The starting design is a nanobody (VHH) of 126 residues directed at a bacterial Rieske domain-containing protein. All three of its CDR loops meet a patch formed mainly by the target's strands and a neighbouring helix. Every structure and outcome described here is a computational prediction, with no measurement behind it.

Target sequence, possibly one domain of the protein: MFVAVFPIEDLPPGRSAVVEVGGEEIALFNVKGEIFAIENACPHAGAALGRGDLCEESGTVACPWHGWSIDVRSGACRSDVARVRTFPVRIEGGEILVGLAGEG

Starting design: DVQLVESGGGLVQAGGSLRVSCAASGRTSIIYAVGWFRQAPGKEREFVAAIGWYGGRTYYADSVKGRFTISRDSAKNTVYLQMNSLKPEDTAVYYCAAIDIFRSGDKNDPSSYAYWGQGTQVTVSS

The predicted pose of the binder on its target:
């Protein structure tokens, strides 16, 4: 199920945002015009990934508390012990839509 | 970019009810959450209630749980605070505030809020 959140013009390249929708806190990242969505809580201590430093070149965000690098496309952490969930993203009519498939 | 305007304040007898409203305009798409704070003379501003903009999850200070209800009308971009069983200690200026999606912080912390209304006075007489 896809839910519209906000216009893509509000999230230009290199920017991050957080939304709370469908019981999920989701971090959104614009990497060179592409929007990626991951769960906002860093696996280790729950720090807000949407407040971390986004590197557009590598497509990674650094956790604001410990600097752990998370790939925003795959959800892979620098350590493979923990991964963050990813959410599908669509752009329709200039709106960002996030897929809320199957996690509760 | 976001403007917030409170309304609905006034004078009410103890035990009575009052509803205050917060109308949001401007770039309302960037709102993450809306909160109500209040400040009585000589006191610090305190958290009352908050609601998530897209998800609608609600949060309440212990002092108002069971008496106050926060809700949102998404069609009108308006957040309501229904205040029942009012007490003289609820007397305060009530402020509406918003957290934007770029800050996303603790909803009970006023420093998380980027946008503030001008406030509406609620006075509860004994």
């Amino acid at each position: 199920m896809f839910v519209a959140v906000f216009p893509i013009e509000d999230l230009p390249p290199g920017r991050s945002a957080v939304v709370e929708v469908g019981g999920e806190e989701i971090a959104l990242f614009n990497v060179k015009g592409e929007i990626f969505a991951i769960e906002n809580a860093c696996p280790h201590a729950g720090a807000a990934l949407g407040r971390g430093d986004l590197c557009e070149e590598s497509g990674t965000v650094a956790c604001p508390w410990h600097g752990w690098s998370i790939d925003v496309r795959s959800g892979a952490c620098r350590s493979d012990v923990a991964r963050v969930r990813t959410f599908p993203v669509r752009i329709e009519g200039g709106e960002i839509l996030v897929g809320l498939a199957g996690e509760g | 970019d976001v403007q917030l305007v409170e309304s609905g304040g006034g004078l009410v007898q103890a035990g009575g009810s009052l509803r205050v409203s917060c109308a949001a305009s401007g770039r309302t798409s960037i709102i993450y959450a809306v909160g109500w704070f209040r400040q009585a003379p000589g006191k610090e501003r305190e958290f009352v209630a908050a609601i998530g903009w897209y998800g609608g999850r609600t949060y309440y200070a212990d002092s108002v749980k069971g008496r106050f209800t926060i809700s949102r009308d998404s069609a009108k971009n308006t957040v309501y605070l229904q205040m029942n069983s009012l007490k003289p200690e609820d007397t305060a200026v009530y402020y509406c505030a918003a957290i934007d999606i770029f800050r996303s912080g603790d909803k009970n912390d006023p420093s998380s809020y980027a946008y503030w209304g001008q406030g509406t006075q609620v006075t509860v007489s004994s």

Residues are numbered sequentially along each chain, without an antibody numbering scheme. In CDR1, Arg27, Ser29 and Ile30 gather around the target's Asp10, while Tyr32 lies across target residues Val18 to Glu20 and hydrogen bonds to Glu25. In CDR2, Tyr54 hydrogen bonds to the backbone of the target's Val5, and Gly55 and Tyr59 bond to its Glu20. In CDR3, Ile101, Phe102 and Ser104 cover the target's Phe6, Arg15, Ala17 and Val18, Arg103 reaches its Arg51, and Lys107 forms a salt bridge with its Glu20. Each mutant alters the binder and is compared with the baseline, the best design up to that point.

Once arginine 103 to threonine is adopted, the binder is predicted to hold the target more tightly. Both residues make a hydrogen bond involving the backbone with the target's Arg51, so the contacts do not explain the gain. Removing a positive charge near another arginine may help. This mutant becomes the baseline.

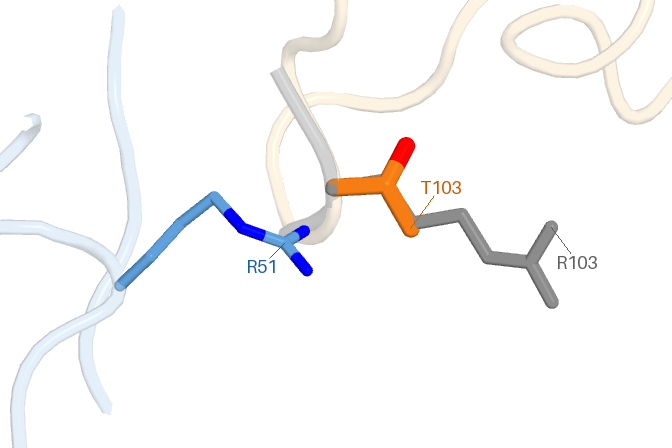
Arginine 103 to threonine beside the target's Arg51, with the old side chain gray, the new one orange and target residues blue. The close-ups each come from a single predicted structure, whose polar contacts are dashed; the text goes by what most predictions agree on, which may be fewer bonds.

Isoleucine 30 to tyrosine falls far below the baseline in predicted binding. Either side chain rests against the target's Asp10, and no lost contact accounts for the drop. The larger ring may fit poorly in this part of CDR1. Ile30 stays.

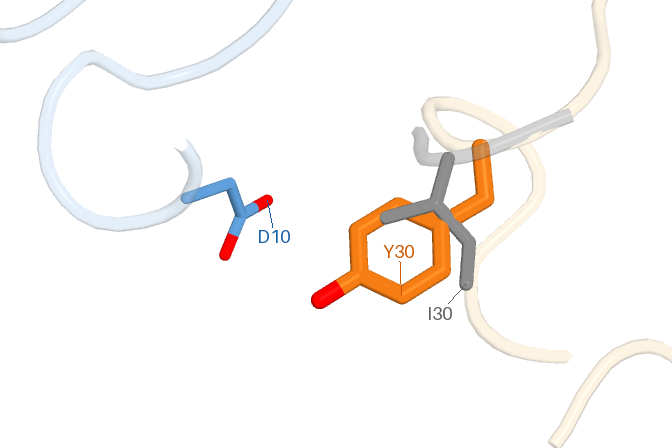
Isoleucine 30 to tyrosine, with the target's Asp10.

With glycine 55 to serine, the binder should bind much less avidly than the baseline. Gly55 makes a backbone-to-backbone hydrogen bond with the target's Glu20, whereas serine only leans on that residue. Glycine permits close approaches and backbone angles that other residues resist, and this bond probably needs that freedom.

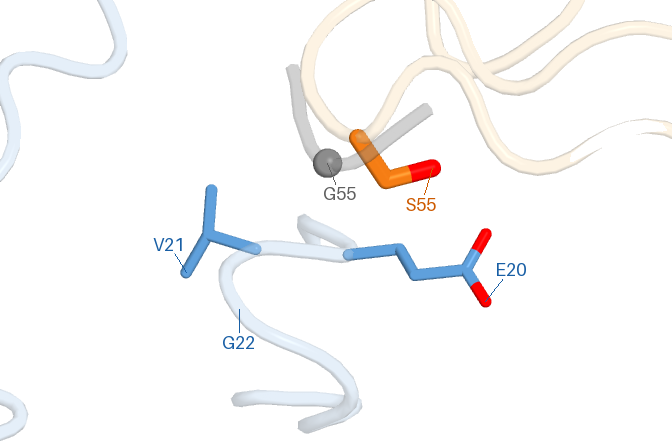
Glycine 55 to serine, with the target's Glu20, Val21 and Gly22.

Together, tyrosine 59 to arginine and phenylalanine 102 to aspartate greatly weaken predicted binding. In the baseline, Tyr59 hydrogen bonds to the target's Glu20 and Phe102 lies against its Arg15 and Ala17. The new charges look complementary to Glu20 and Arg15, yet the mutant cannot be placed reliably on the target. Neither mutation can be blamed alone, and both are dropped.

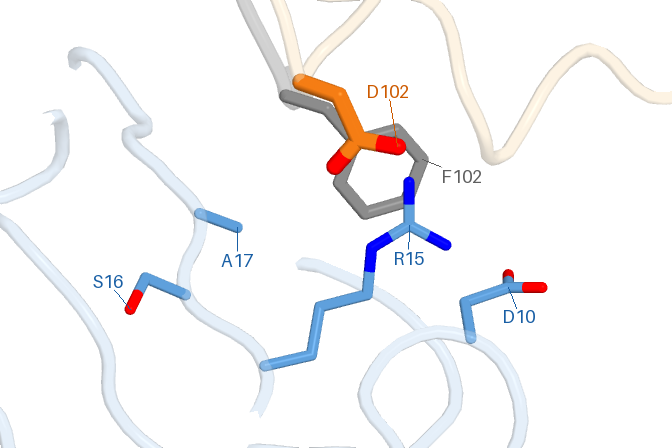
Phenylalanine 102 to aspartate, laid onto the earlier design's pose, with the target's Asp10, Arg15, Ser16 and Ala17.

The model suggests that threonine 103 to aspartate leaves affinity about where it was. Aspartate only grazes the target's Arg51, despite their opposite charges. The binder's Ser104 takes over the backbone hydrogen bond to Arg51 but loses contact with the target's Val18. The exchange appears to be roughly even, and Thr103 stays.

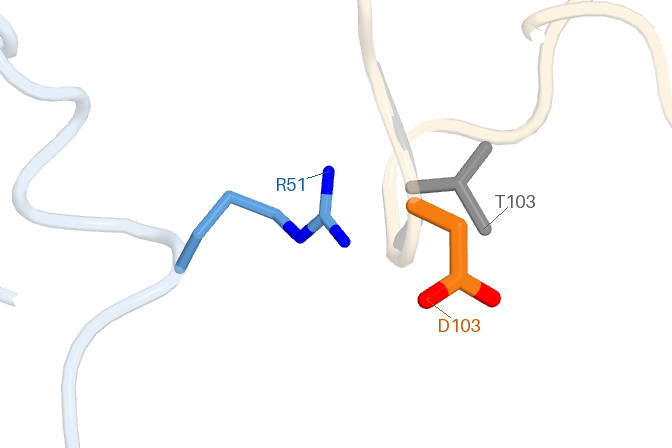
Threonine 103 to aspartate, with the target's Arg51.

When serine 104 to valine is introduced, the binder is expected to bind much as before. Both residues sit against the target's Val18. A more hydrophobic side chain might seem a better partner for a valine, but it finds no new partners and brings no clear advantage. The baseline is unchanged.

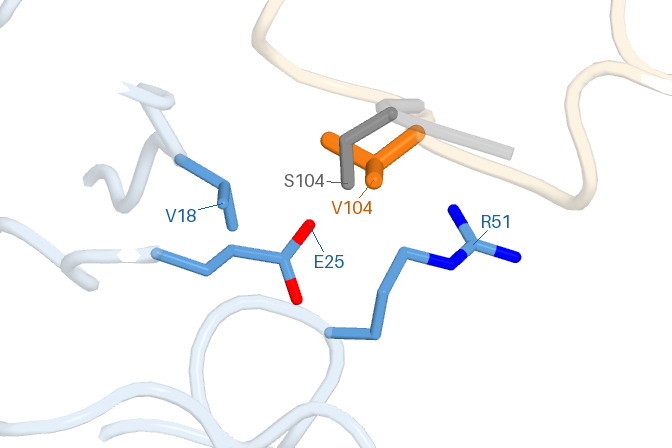
Serine 104 to valine, with the target's Val18, Glu25 and Arg51.

Glycine 52 to arginine badly underperforms the baseline in the prediction. Gly52 just brushes the target's Glu20, so an arginine could in principle form a salt bridge there. Instead, no dependable binding pose emerges. The likely reason is that the space is too tight for such a long side chain, and the mutation is discarded.

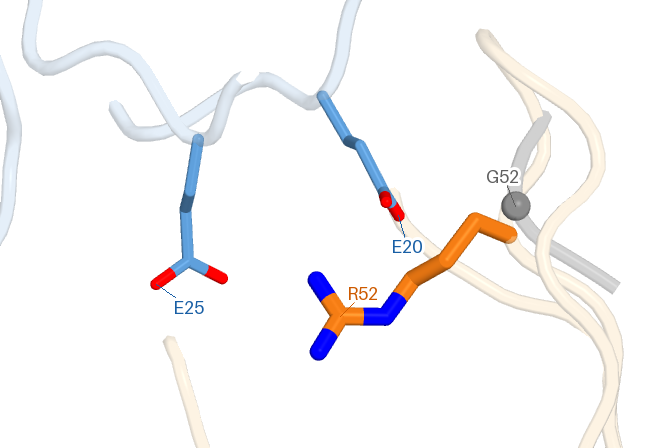
Glycine 52 to arginine, with the target's Glu20 and Glu25.

The binder with phenylalanine 102 to tyrosine should bind more avidly than the baseline. Phenylalanine lies against the target's Arg15 and Ala17. Tyrosine keeps the Arg15 contact and adds a hydrogen bond to the backbone of the target's Asp10. The hydroxyl plausibly supplies a polar anchor while the ring goes on covering the arginine. The new baseline carries Tyr102 and Thr103.

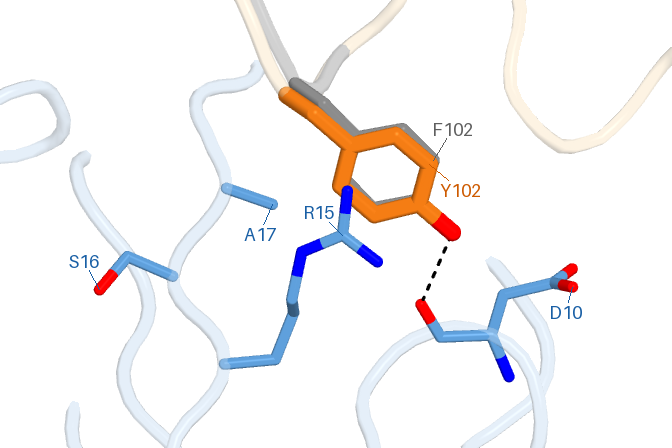
Phenylalanine 102 to tyrosine, with the target's Asp10, Arg15, Ser16 and Ala17.

Tyrosine 102 to serine sharply weakens modelled binding. The mutant has no trustworthy pose, so its contacts cannot be read. Serine retains a hydroxyl, but it is presumably too short to reach the backbone of the target's Asp10, and it has no ring to lay against Arg15. Tyr102 stays.

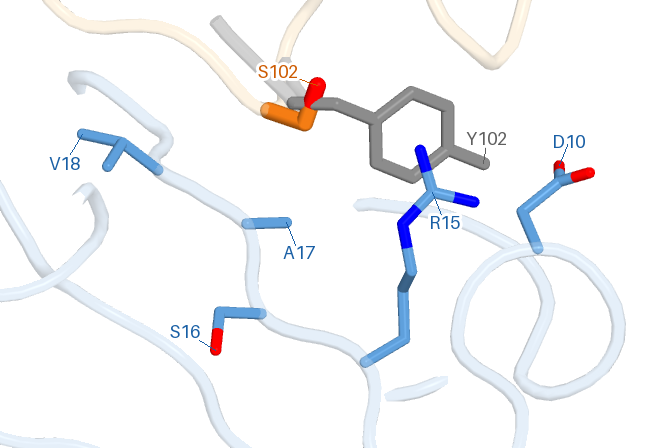
Tyrosine 102 to serine, laid onto the earlier design's pose, with the target's Asp10 and Arg15 to Val18.

The model suggests that glycine 52 to serine, combined with serine 104 to alanine, raises affinity. Where glycine hardly met the target's Glu20, Ser52 rests against it and forms a hydrogen bond, apparently fitting where arginine could not. Ala104 keeps the contact with the target's Val18, and the binder's Tyr54 gains one with the target's Phe6. Neither mutation is tested alone, so the credit belongs to the pair. Both join the baseline.

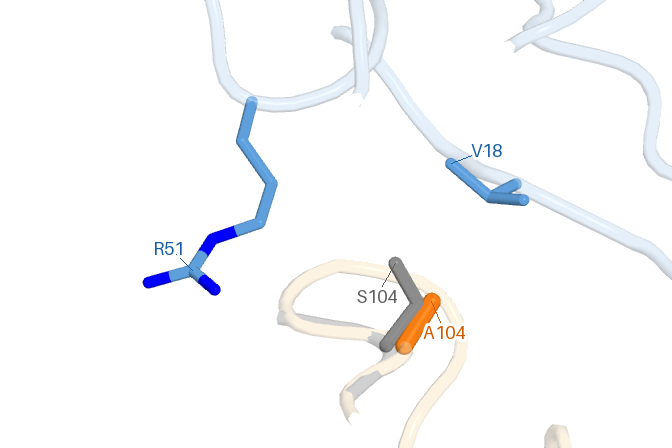
Serine 104 to alanine, with the target's Val18 and Arg51.

With glycine 55 to tyrosine in place, the binder is predicted to hold the target more loosely. The ring spreads over target residues Glu20 to Gly23, but the backbone hydrogen bond to Glu20 disappears, as it did with serine. The binder's Ser52 also loses its bond to Glu20, and Tyr54 leaves the target's Phe6 and Val19. The added surface does not seem to repay the disturbance to CDR2, and Gly55 stays.

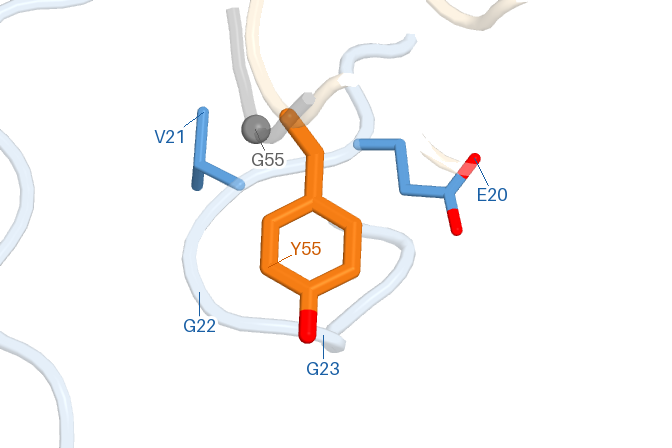
Glycine 55 to tyrosine, with the target's Glu20, Val21, Gly22 and Gly23.

The pairing of tyrosine 32 to valine and tyrosine 54 to glutamine trails the baseline by a wide margin in predicted binding. Val32 scarcely reaches the target's Val18 to Glu20 and cannot keep the hydrogen bond to Glu25. Gln54 touches the target's Val21 but gives up the Val5 backbone bond and the packing against Val5, Phe6 and Val19.

The effects spread to the binder's Ser29, which loses its bond to the target's Asp10, and to Ser52 and Gly55, which each lose a contact with Glu20. Ala104 gains a backbone bond to the target's Arg51, apparently too little to compensate. The two rings probably help seat the loops, though their separate shares are unknown. Both tyrosines stay.

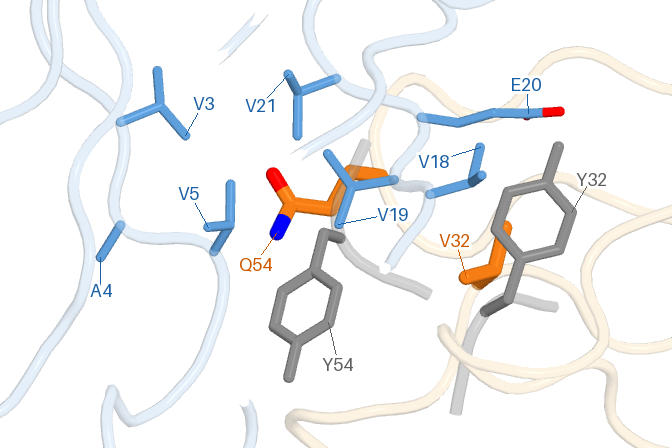
Tyrosine 32 to valine and tyrosine 54 to glutamine, with the target's Val3 to Val5 and Val18 to Val21.

With tyrosine 102 to glycine, the binder should bind far less avidly. In the current baseline, Tyr102 bonds to the backbone of the target's Asp10 and covers Arg15 and Ala17. Glycine has no side chain for either job, and the mutant yields no reliable pose. Together with the serine result, this points to a need for the ring.

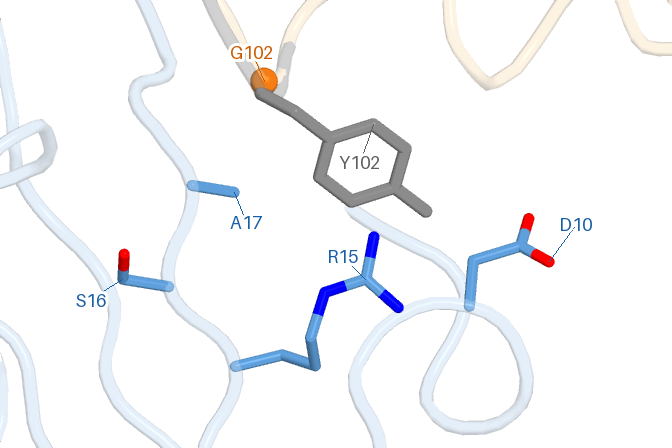
Tyrosine 102 to glycine, with the target's Asp10, Arg15, Ser16 and Ala17.

Isoleucine 101 to valine plus tyrosine 102 to tryptophan weakens computed binding severely. The shorter Val101 keeps the target's Ala17 and the backbone bond with Val18 but no longer reaches Phe6. Trp102 retains only Ala17, losing Arg15 and the Asp10 backbone bond, and the binder's Ile30 also comes away from Asp10. These similar-looking replacements seem to spoil a close fit, although either could be chiefly responsible. Neither is kept.

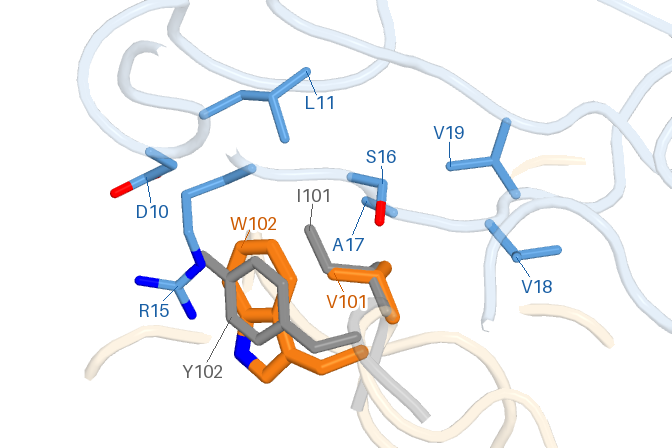
Isoleucine 101 to valine and tyrosine 102 to tryptophan, with the target's Asp10, Leu11 and Arg15 to Val19.

The model suggests that tyrosine 54 to histidine leaves affinity roughly unchanged. Histidine preserves the backbone bond to the target's Val5 and the packing against Val5 and Val19, while trading Phe6 for Val21. A ring that can hydrogen bond appears sufficient here. The binder's Ser52 loses its bond to the target's Glu20 at no clear cost, which cautions against treating that bond as essential. Tyr54 stays.

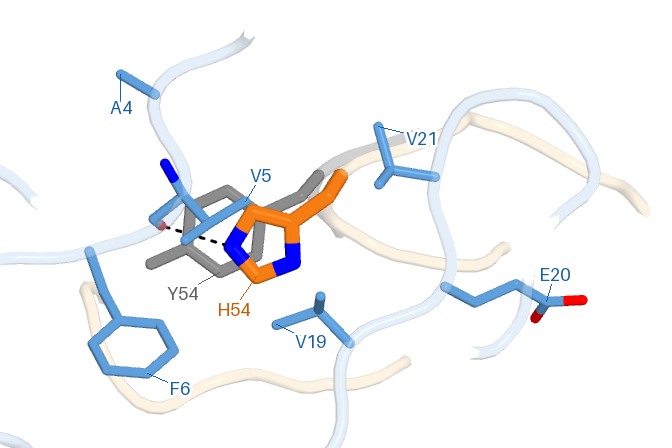
Tyrosine 54 to histidine, with the target's Ala4 to Phe6 and Val19 to Val21.

After serine 29 to histidine, the binder is expected to bind about as tightly as before. Serine touches the target's Pro7 and hydrogen bonds to its Asp10, while histidine keeps only the Pro7 contact. The bond may be dispensable because the binder has other contacts with Asp10. The baseline keeps Ser29.

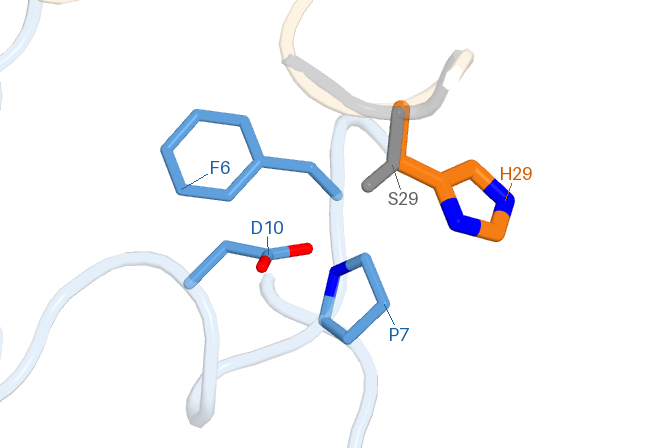
Serine 29 to histidine, with the target's Phe6, Pro7 and Asp10.

Serine 29 to asparagine roughly matches the baseline in predicted binding. Asparagine also rests on the target's Pro7 without bonding to Asp10. Two different replacements give up that bond with little effect, suggesting a tolerant position. The baseline is unchanged.

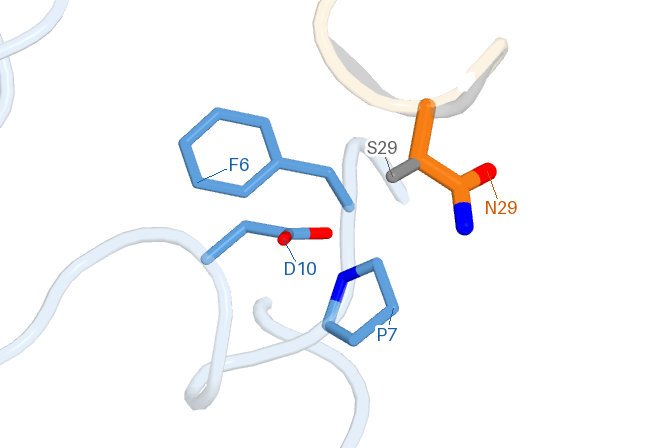
Serine 29 to asparagine, with the target's Phe6, Pro7 and Asp10.

The best design overall carries four mutations: glycine 52 to serine, phenylalanine 102 to tyrosine, arginine 103 to threonine and serine 104 to alanine. It is predicted to bind far better than the starting design, and its interface is modelled with confidence.

Final design: DVQLVESGGGLVQAGGSLRVSCAASGRTSIIYAVGWFRQAPGKEREFVAAISWYGGRTYYADSVKGRFTISRDSAKNTVYLQMNSLKPEDTAVYYCAAIDIYTAGDKNDPSSYAYWGQGTQVTVSS

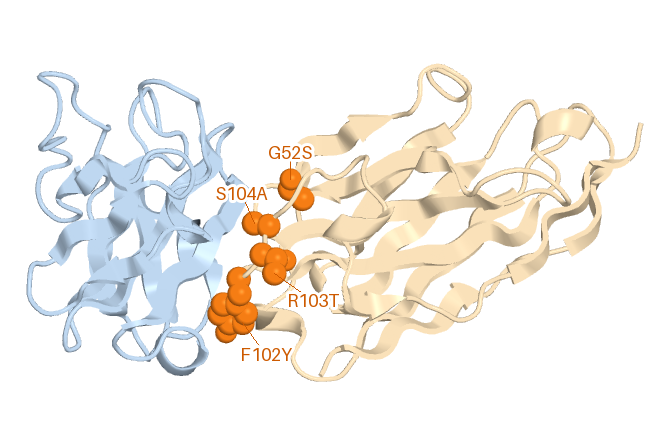
The whole final complex, with the target pale blue, the binder pale orange and side chains that differ from the start as orange spheres.

Against this target, the predictions favor a binder that follows the strand around Val18 to Glu20, making backbone hydrogen bonds through its own Ile101 and Gly55. They favor tyrosine at binder position 102, covering the target's Arg15 and reaching the Asp10 backbone. Position 54 suits tyrosine or histidine beside the target's Val5, and position 30 prefers isoleucine to tyrosine. Tyr32, Tyr59 and Ile101 are worth keeping, though each is changed only as part of a pair.

The target's Glu20 is a polar hub, held in the final design by Ser52, Gly55 and Tyr59 and by salt bridges from Arg57 and Lys107. Binder position 52 appears to need a small residue, and position 103 does better with threonine or aspartate than with arginine. Positions 29 and 104 tolerate the modest substitutions tried. The predictions argue against giving position 55 a side chain, removing the ring at 102, or introducing a charge simply because the opposite one lies nearby.